Mutating a minibinder against a DUF4911 domain-containing protein

The binder covered a surface of helices, neighboring strands and loops on a DUF4911 domain-containing protein from Bacteroidota. Hydrophobic side chains lay there alongside charged ones and accessible backbone. All structures and changes in binding described here were computed, and none was checked by experiment.

Target sequence: MKPPIYKTKEMESKLIIKRYKIPEDLLMDILRILFGNNIKHKIIGIQQVQNSVLLNVNFDLNSIKNREAKENMEGILADYSEYMKGLLGDTVLMLDEDDDETEY

Starting 90-residue minibinder: GIINIDITTTYIDKNGDIVTLTFSIEIDTDKNIIKKYIVTDSNGNEIEVFVLGKKLDDGERIIILIQIEDEDDDDPIYIFIFIFIFKKKQ

In silico complex, binder last:
């Protein structure tokens, strides 16, 4: 396939890996977005006390689907964080993430 | 309640070798599940397995995702399982 006539950086890749902390309540919704858009991801750890998983996601930012999926899941995570802050107050939000609490 | 699921899967590892992995998971049908298991493959290697389970909104099905981790890269194997919850009277 020939490159477009308005020469772009066709060899440039916007492949990024971003790490997320996904609460249990959202986990299947996030995974549905990733599997549904064929976006590579890997669970790299769990945090039992916080009922959360650590997830690496490989986004191709040249892909409109990937950019939209990233915005969608990040919006879901942000809305959840704001919702939980309203319910639980600052006391729960002061729980620190410690590497010793993460099971890799 | 508590159910046990026995899983056997076969895949090709990074060296091109055929590997068989056999393990059992325990699922509480009344709770969402996030668990990590260490299991031994047919060559004696220890493999990390993450199990995620969620009861669907219909109350009749549970979806289970199993991630089998390949130690040397970021290409895990995923297994999806649907479990139907039998109702004794309805």
């Amino acid at each position: 396939m020939k490159p477009p006539i308005y020469k772009t950086k066709e060899m440039e890749s916007k492949l990024i890996i971003k790490r997320y902390k996904i609460p249990e309540d959202l986990l299947m919704d996030i995974l549905r977005i990733l599997f549904g858009n064929n976006i590579k991801h890997k669970i790299i750890g769990i945090q039992q006390v916080q009922n959360s998983v650590l997830l690496n996601v490989n986004f191709d930012l040249n892909s409109i689907k990937n950019r939209e999926a990233k915005e969608n899941m990040e919006g879901i995570l942000a809305d959840y964080s704001e919702y939980m802050k309203g319910l639980l107050g600052d006391t729960v939000l002061m729980l620190d993430e410690d590497d010793d609490e993460t099971e890799y | 309640g508590i159910i046990n699921i026995d899983i056997t899967t076969t895949y090709i590892d990074k060296n091109g070798d055929i590997v068989t992995l056999t393990f059992s998971i325990e699922i509480d049908t009344d709770k969402n599940i996030i668990k990590k298991y260490i299991v031994t493959d047919s060559n004696g290697n220890e493999i990390e397995v993450f199990v995620l389970g969620k009861k669907l909104d219909d109350g009749e099905r549970i979806i289970i995702l199993i991630q089998i981790e390949d130690e040397d890269d970021d290409d895990p194997i995923y297994i999806f399982i649907f479990i139907f919850i039998f109702k004794k009277k309805q």

Each variant was compared with the parent sequence, the best design up to that point. Mutations always refer to the binder.

Phe50Ala replaced a ring on the binder's fourth strand that rested against target Ile43, Gly45 and Ile46. The variant's predicted hold on the target was far looser, and no reliable complex emerged. A methyl group probably left this hydrophobic patch uncovered.

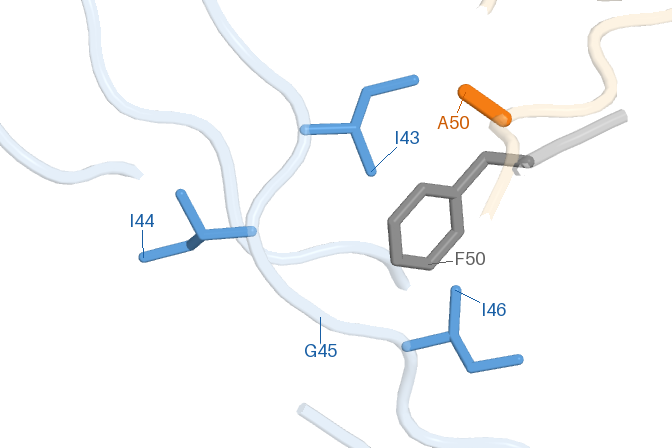
Phe50Ala overlaid on the parent pose near target Ile43 to Ile46, with the old side chain gray, the new one orange and target residues blue. These views use one predicted model apiece and draw its polar contacts as dashes; the discussion ignores those that don't recur across predictions.

In Ile34Leu/Lys36Arg/Glu69Ser, the original Ile34 touched target Glu24, Ile46, Asn51 and Val53, Lys36 hydrogen-bonded to the target's Tyr104 backbone, and Glu69 formed a salt bridge with target Lys42. Modelled binding was better, and this became the parent sequence. Leu34 kept target Ile46, Asn51 and a backbone bond to Gln48, while Arg36 and Ser69 only grazed the target. Binder Phe50 also reached target Ile44, but the contacts did not clearly explain the gain.

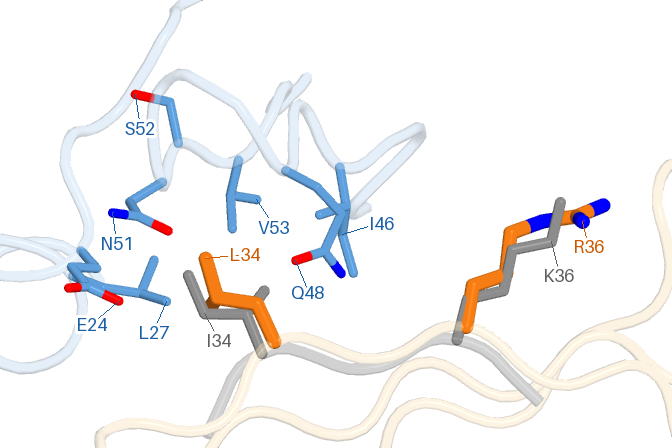
Ile34Leu and Lys36Arg near target Glu24, Ile46, Gln48, Asn51 and Val53.

Phe50Tyr/Gln67Lys altered the ring over target Ile43 to Ile46 and a fifth-strand glutamine that hydrogen-bonded to the target's Ile43 backbone. The computed verdict was strongly unfavorable, with no dependable binding arrangement. Burying a hydroxyl or placing a positive charge near target Lys42 could each have been costly.

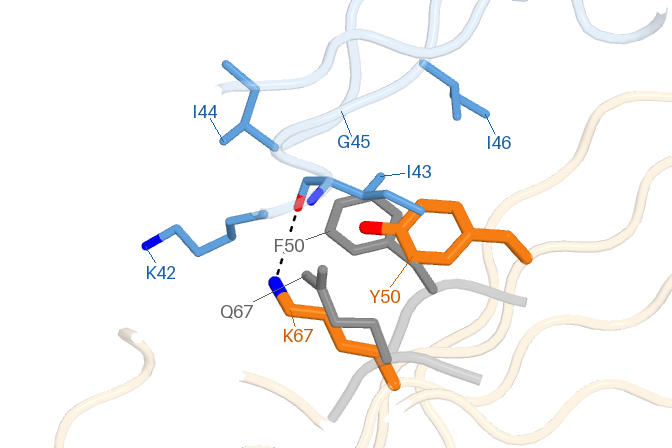
Phe50Tyr and Gln67Lys beside target Lys42 to Ile46.

Leu34Ile restored the original third-strand residue, replacing a leucine that touched target Ile46 and Asn51. Predicted binding moved in neither direction, so the parent stayed. Isoleucine traded target Asn51 for Glu24 and Val53 and kept the backbone bond. Either isomer seemed to fit, suggesting that the earlier gain owed more to Lys36Arg, Glu69Ser or both.

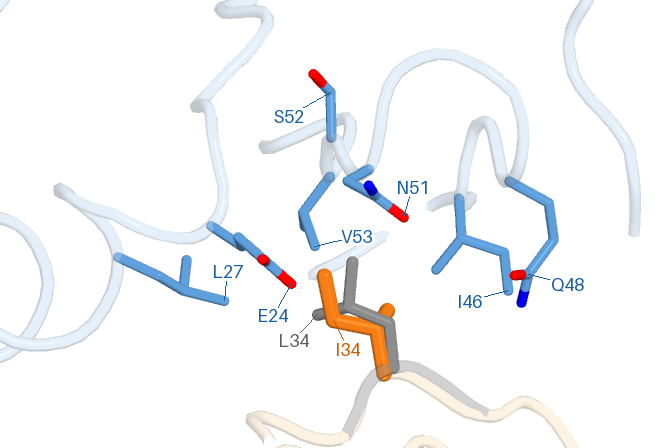
Leu34Ile among target Glu24, Ile46, Gln48, Asn51 and Val53.

Leu52Ile/Leu65Ala changed Leu52, which lay against target Leu27 and Ile43, and Leu65, which brushed target Met28 and Leu31. The mutations compromised predicted affinity. Ile52 kept its partners and added target Met28, which Ala65 also touched. Alanine may have left space beside the target helix, although the altered branching at position 52 could also have mattered.

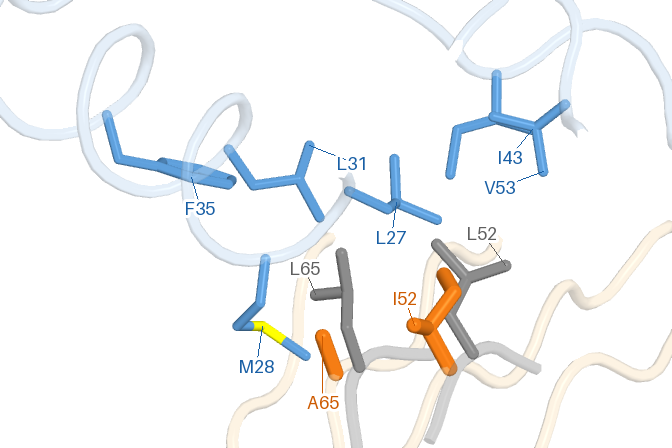
Leu52Ile and Leu65Ala near target Leu27, Met28, Leu31 and Ile43.

Ser24Thr/Leu65Phe/Tyr78Gln changed a serine with no lasting target contact, the lightly engaged Leu65, and a sixth-strand tyrosine that leaned on target Phe35 and hydrogen-bonded to the His41 backbone. The modelled hold was looser than the parent's. Phe65 reached target Leu31, Phe35 and Ile43, while Gln78 kept the hydrogen bond but lost Phe35. Binder Asp73 and Pro76 also released target Lys42. Losing the tyrosine ring was a plausible cause, though it was not isolated.

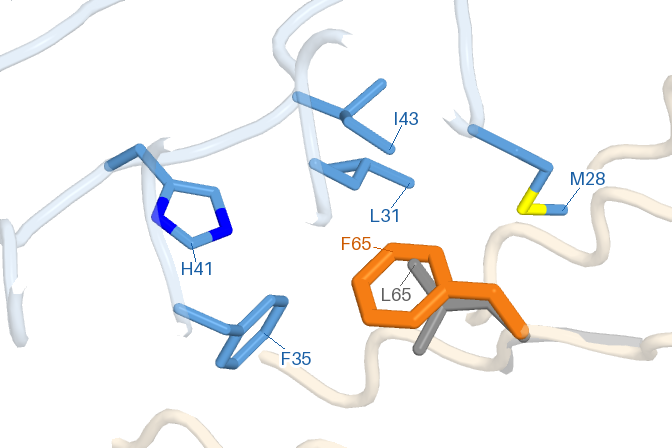
Leu65Phe near target Met28, Leu31, Phe35 and Ile43.

In Asn32Asp/Lys54Arg/Pro76Val, the old residues respectively touched target Glu24, hydrogen-bonded to the target's Asp25 backbone, and rested against target Lys42. Computed binding was much worse. Asp32 put a negative charge beside target Glu24, Arg54 bonded to that residue's backbone, and Val76 still met target Lys42. Binder Tyr78 and Phe80 both lost target Phe35. Charge repulsion and disturbed aromatic packing may both have contributed.

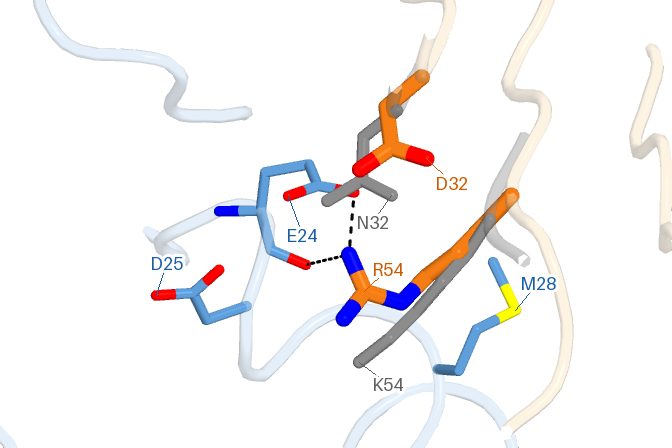
Lys54Arg and Asn32Asp near target Glu24, Asp25 and Met28.

Phe50Val/Ser69Asn replaced the ring covering target Ile43 to Ile46 and a serine that skimmed target Lys42. The predicted verdict was heavily unfavorable, and the binder could not be placed with confidence. As with alanine, valine was probably too small for the patch, though Asn69 could have shared the blame.

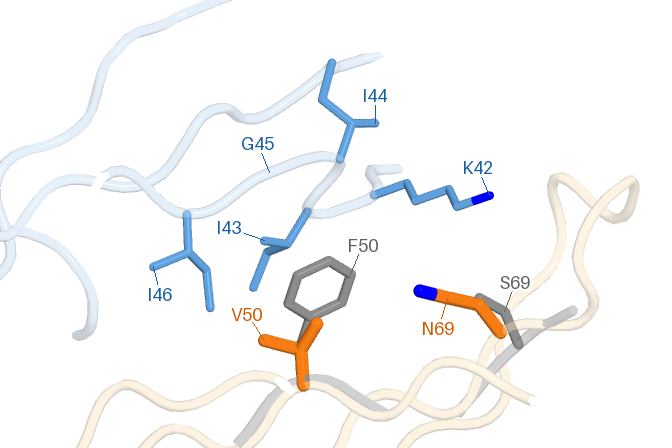
Phe50Val and Ser69Asn beside target Lys42 to Ile46.

Asp70Tyr changed a loop residue in marginal contact with target Lys42. Modelled binding went neither up nor down, and the mutation was not kept. Tyr70 made a backbone hydrogen bond with that lysine, an interaction that needs no particular side chain, which may explain the tolerance.

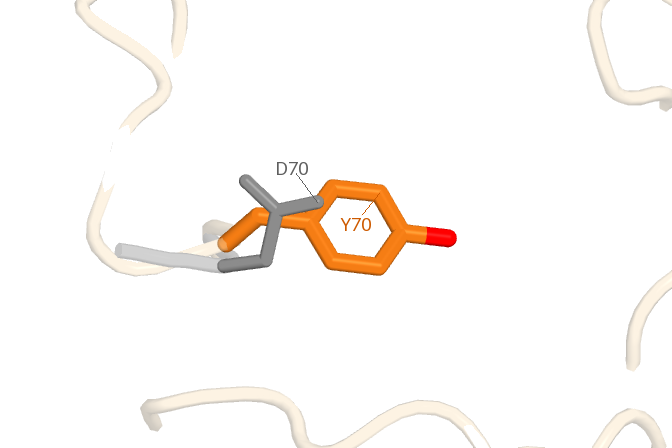
Asp70Tyr, with no target residue near enough to be drawn.

Leu34Ala/Gln67Asn shortened the leucine against target Ile46 and Asn51 and the glutamine bonded to the target's Ile43 backbone. The pair severely compromised expected affinity. Ala34 touched only target Gln48, Asn67 had no lasting contact, and the binder shifted. New salt bridges to target Glu24 and Asp25 apparently could not compensate. Both positions may have needed their reach, since even the same amide on a shorter chain missed the backbone.

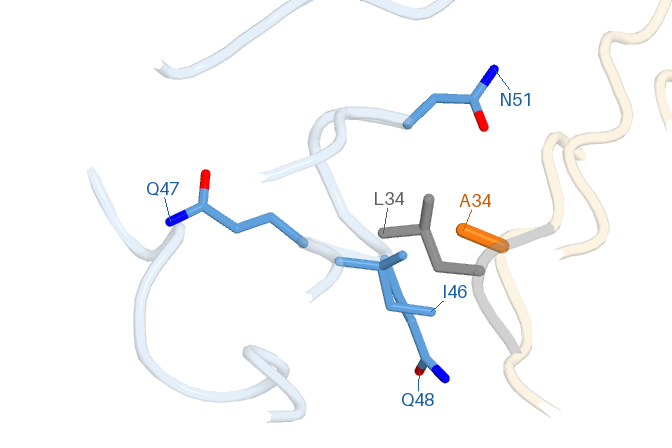
Leu34Ala near target Ile46, Gln47, Gln48 and Asn51, with the old binder overlaid on the new pose.

Arg36Trp/Phe50Tyr/Phe80His changed an arginine grazing target Ile46, the ring over target Ile43 to Ile46, and a ring against target Phe35. The predicted hold was far looser, with no credible complex. Making both hydrophobic contacts more polar was a likely cost, but the bulky tryptophan could not be excluded.

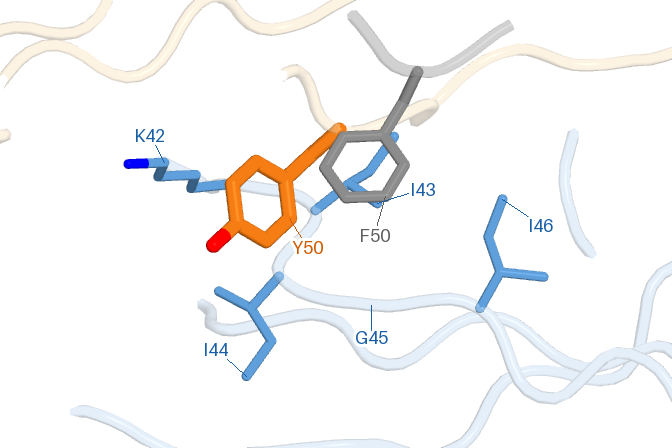
Phe50Tyr overlaid on the parent pose beside target Lys42 to Ile46.

Lys54Tyr/Ser69Arg/Asp74Glu replaced the lysine bonded to the target's Asp25 backbone and loop-side residues that brushed target Lys42 and Lys40, respectively. Modelled binding was much worse, and the binder's position was unresolved. Tyrosine may have fitted poorly by the acidic end of the helix, or arginine may have repelled target Lys42.

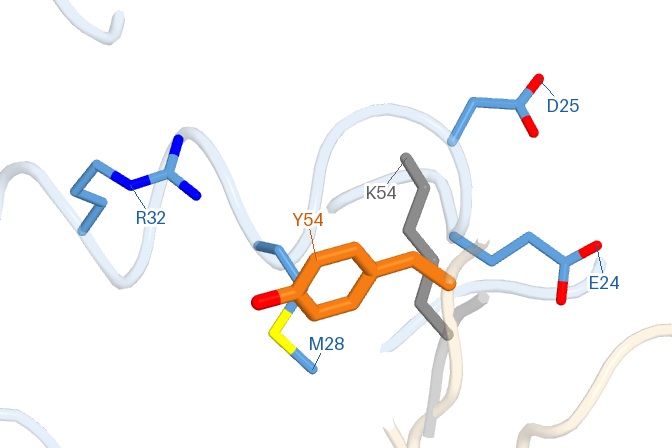
Lys54Tyr overlaid on the parent pose near target Glu24, Asp25, Met28 and Arg32.

Glu71Gly/Asp74Met removed loop acids that lay at the fringe of target Lys42 and Lys40, respectively. The computed verdict was neutral, and the parent was retained. Gly71 made a backbone bond with target Lys42 and binder Ser69 also bonded to it, while binder Asp73 let go and Met74 made no lasting contact. The loop seemed able to exchange one interaction for another.

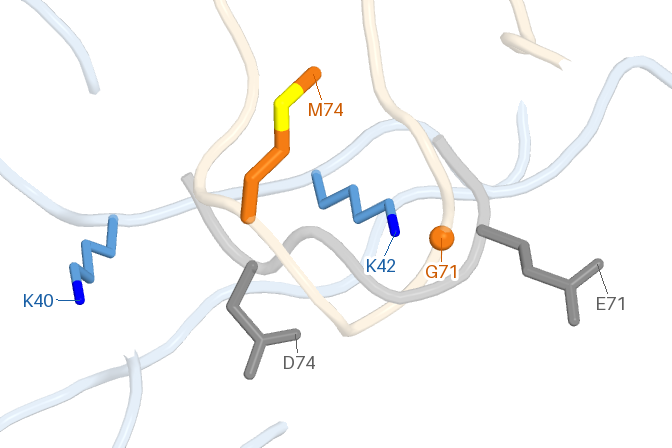
Glu71Gly and Asp74Met near target Lys40 and Lys42.

Phe50Leu put an aliphatic side chain in place of the ring spanning target Ile43 to Ile46. Predicted binding moved downward. Leu50 still touched target Ile43 and Ile46 but lost Ile44 and Gly45. Glycine has no side chain to shield the backbone, so a flat ring probably covered this stretch better than a branched chain could.

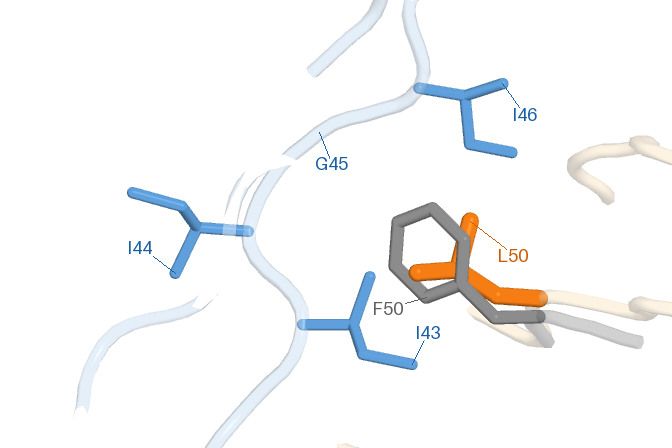
Phe50Leu beside target Ile43, Ile44, Gly45 and Ile46.

Leu65Phe/Ile85Leu changed the leucine brushing target Met28 and Leu31 and a loop isoleucine with no lasting target contact. The pair boosted predicted affinity and was carried forward. Phe65 met target Met28, Leu31, Phe35 and Ile43, whereas Leu85 stayed out of contact. The ring probably filled the space between helix and strand, though it was never tested alone. Its earlier setback therefore more likely arose from an accompanying mutation, such as Tyr78Gln.

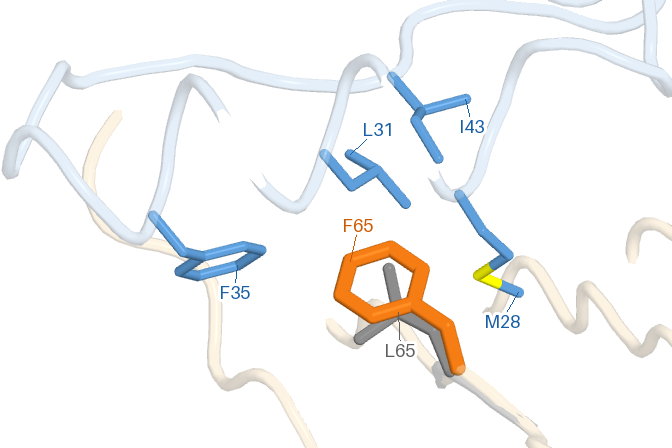
Leu65Phe among target Met28, Leu31, Phe35 and Ile43.

Glu48Ile replaced a fourth-strand acid that had no persistent target contact. The modelled hold was firmer, making this the new parent sequence. Ile48 itself only grazed target Tyr104, but binder Arg36 now lay against target Glu103 and Tyr104 and hydrogen-bonded to the latter's backbone. Removing a negative charge may have let the target's acidic tail approach, or freed the arginine to meet it.

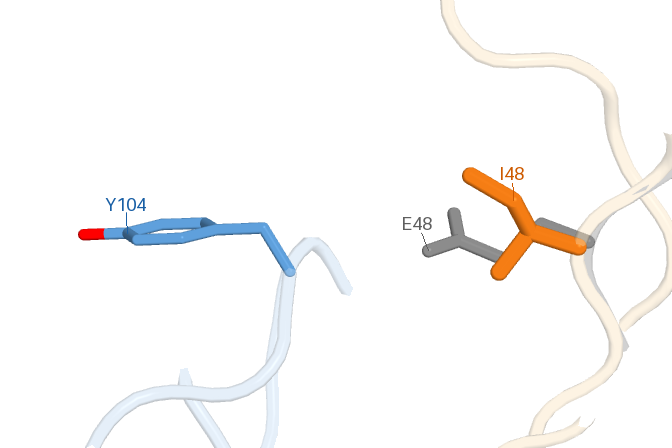
Glu48Ile beside target Tyr104.

Gln67Glu/Asp70Tyr changed the glutamine touching target Lys42 and Ile43 and an aspartate that now made a backbone bond with that lysine. Computed binding was worse. Both positions kept their contacts, so these offered little explanation, although binder Phe50 lost target Ile44. Asp70Tyr had been neutral in an earlier parent, pointing tentatively to Gln67Glu, whose charge would be costly to bury.

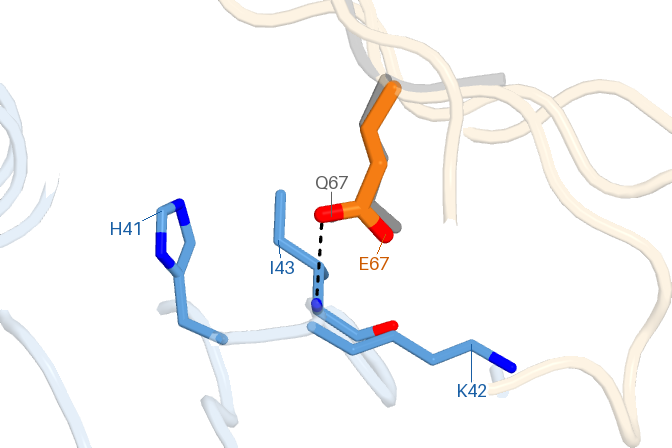
Gln67Glu near target His41, Lys42 and Ile43.

Lys35Leu/Phe50Leu/Phe65Asn changed a lysine skimming target Ile46 and Gln48, the ring over target Ile43 to Ile46, and the ring against target Leu31, Phe35 and Ile43. The predicted verdict was strongly unfavorable, and no trustworthy complex formed. Phe50Leu had already been costly alone, and a small polar residue at position 65 probably deepened the loss.

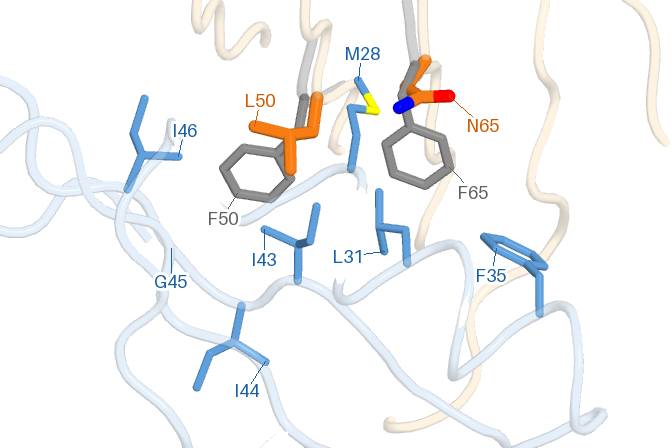
Phe65Asn and Phe50Leu overlaid on the parent pose near target Leu31, Phe35, Ile43 and Ile46.

The best design overall carried Ile34Leu/Lys36Arg/Glu48Ile/Leu65Phe/Glu69Ser/Ile85Leu. It was predicted to bind far better than the starting design, with a confidently modelled interface.

Final sequence: GIINIDITTTYIDKNGDIVTLTFSIEIDTDKNILKRYIVTDSNGNEIIVFVLGKKLDDGERIIIFIQISDEDDDDPIYIFIFIFLFKKKQ

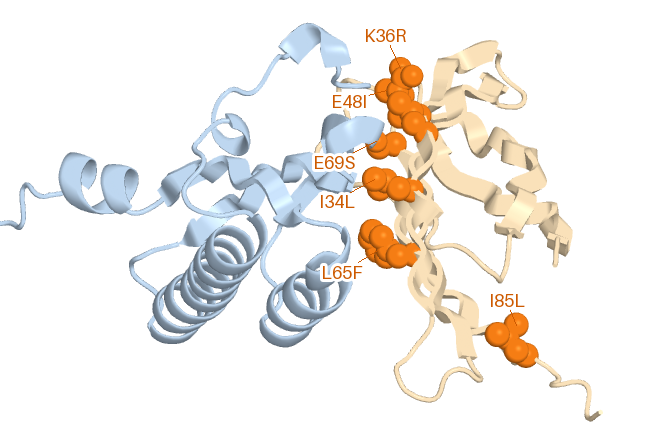
The final complex, with the target pale blue, the binder pale orange and side chains that differ from the start shown as orange spheres.

For this target, the predictions favored an aromatic center on the binder: Phe50 over target Ile43 to Ile46, Phe65 between target Leu31, Phe35 and Ile43, and Tyr78 and Phe80 against target Phe35. Around it, they favored leucine or isoleucine at binder position 34, a neutral Gln67 long enough to reach the target backbone, and Ile48 with Arg36 toward the acidic tail. The binder loop beside target Lys42 tolerated changes at positions 70, 71 and 74. The predictions argued most directly against shrinking Phe50. More tentatively, because those mutations came in combinations, they also disfavored making the aromatic center more polar, shortening or charging Gln67, and placing an acid beside target Glu24.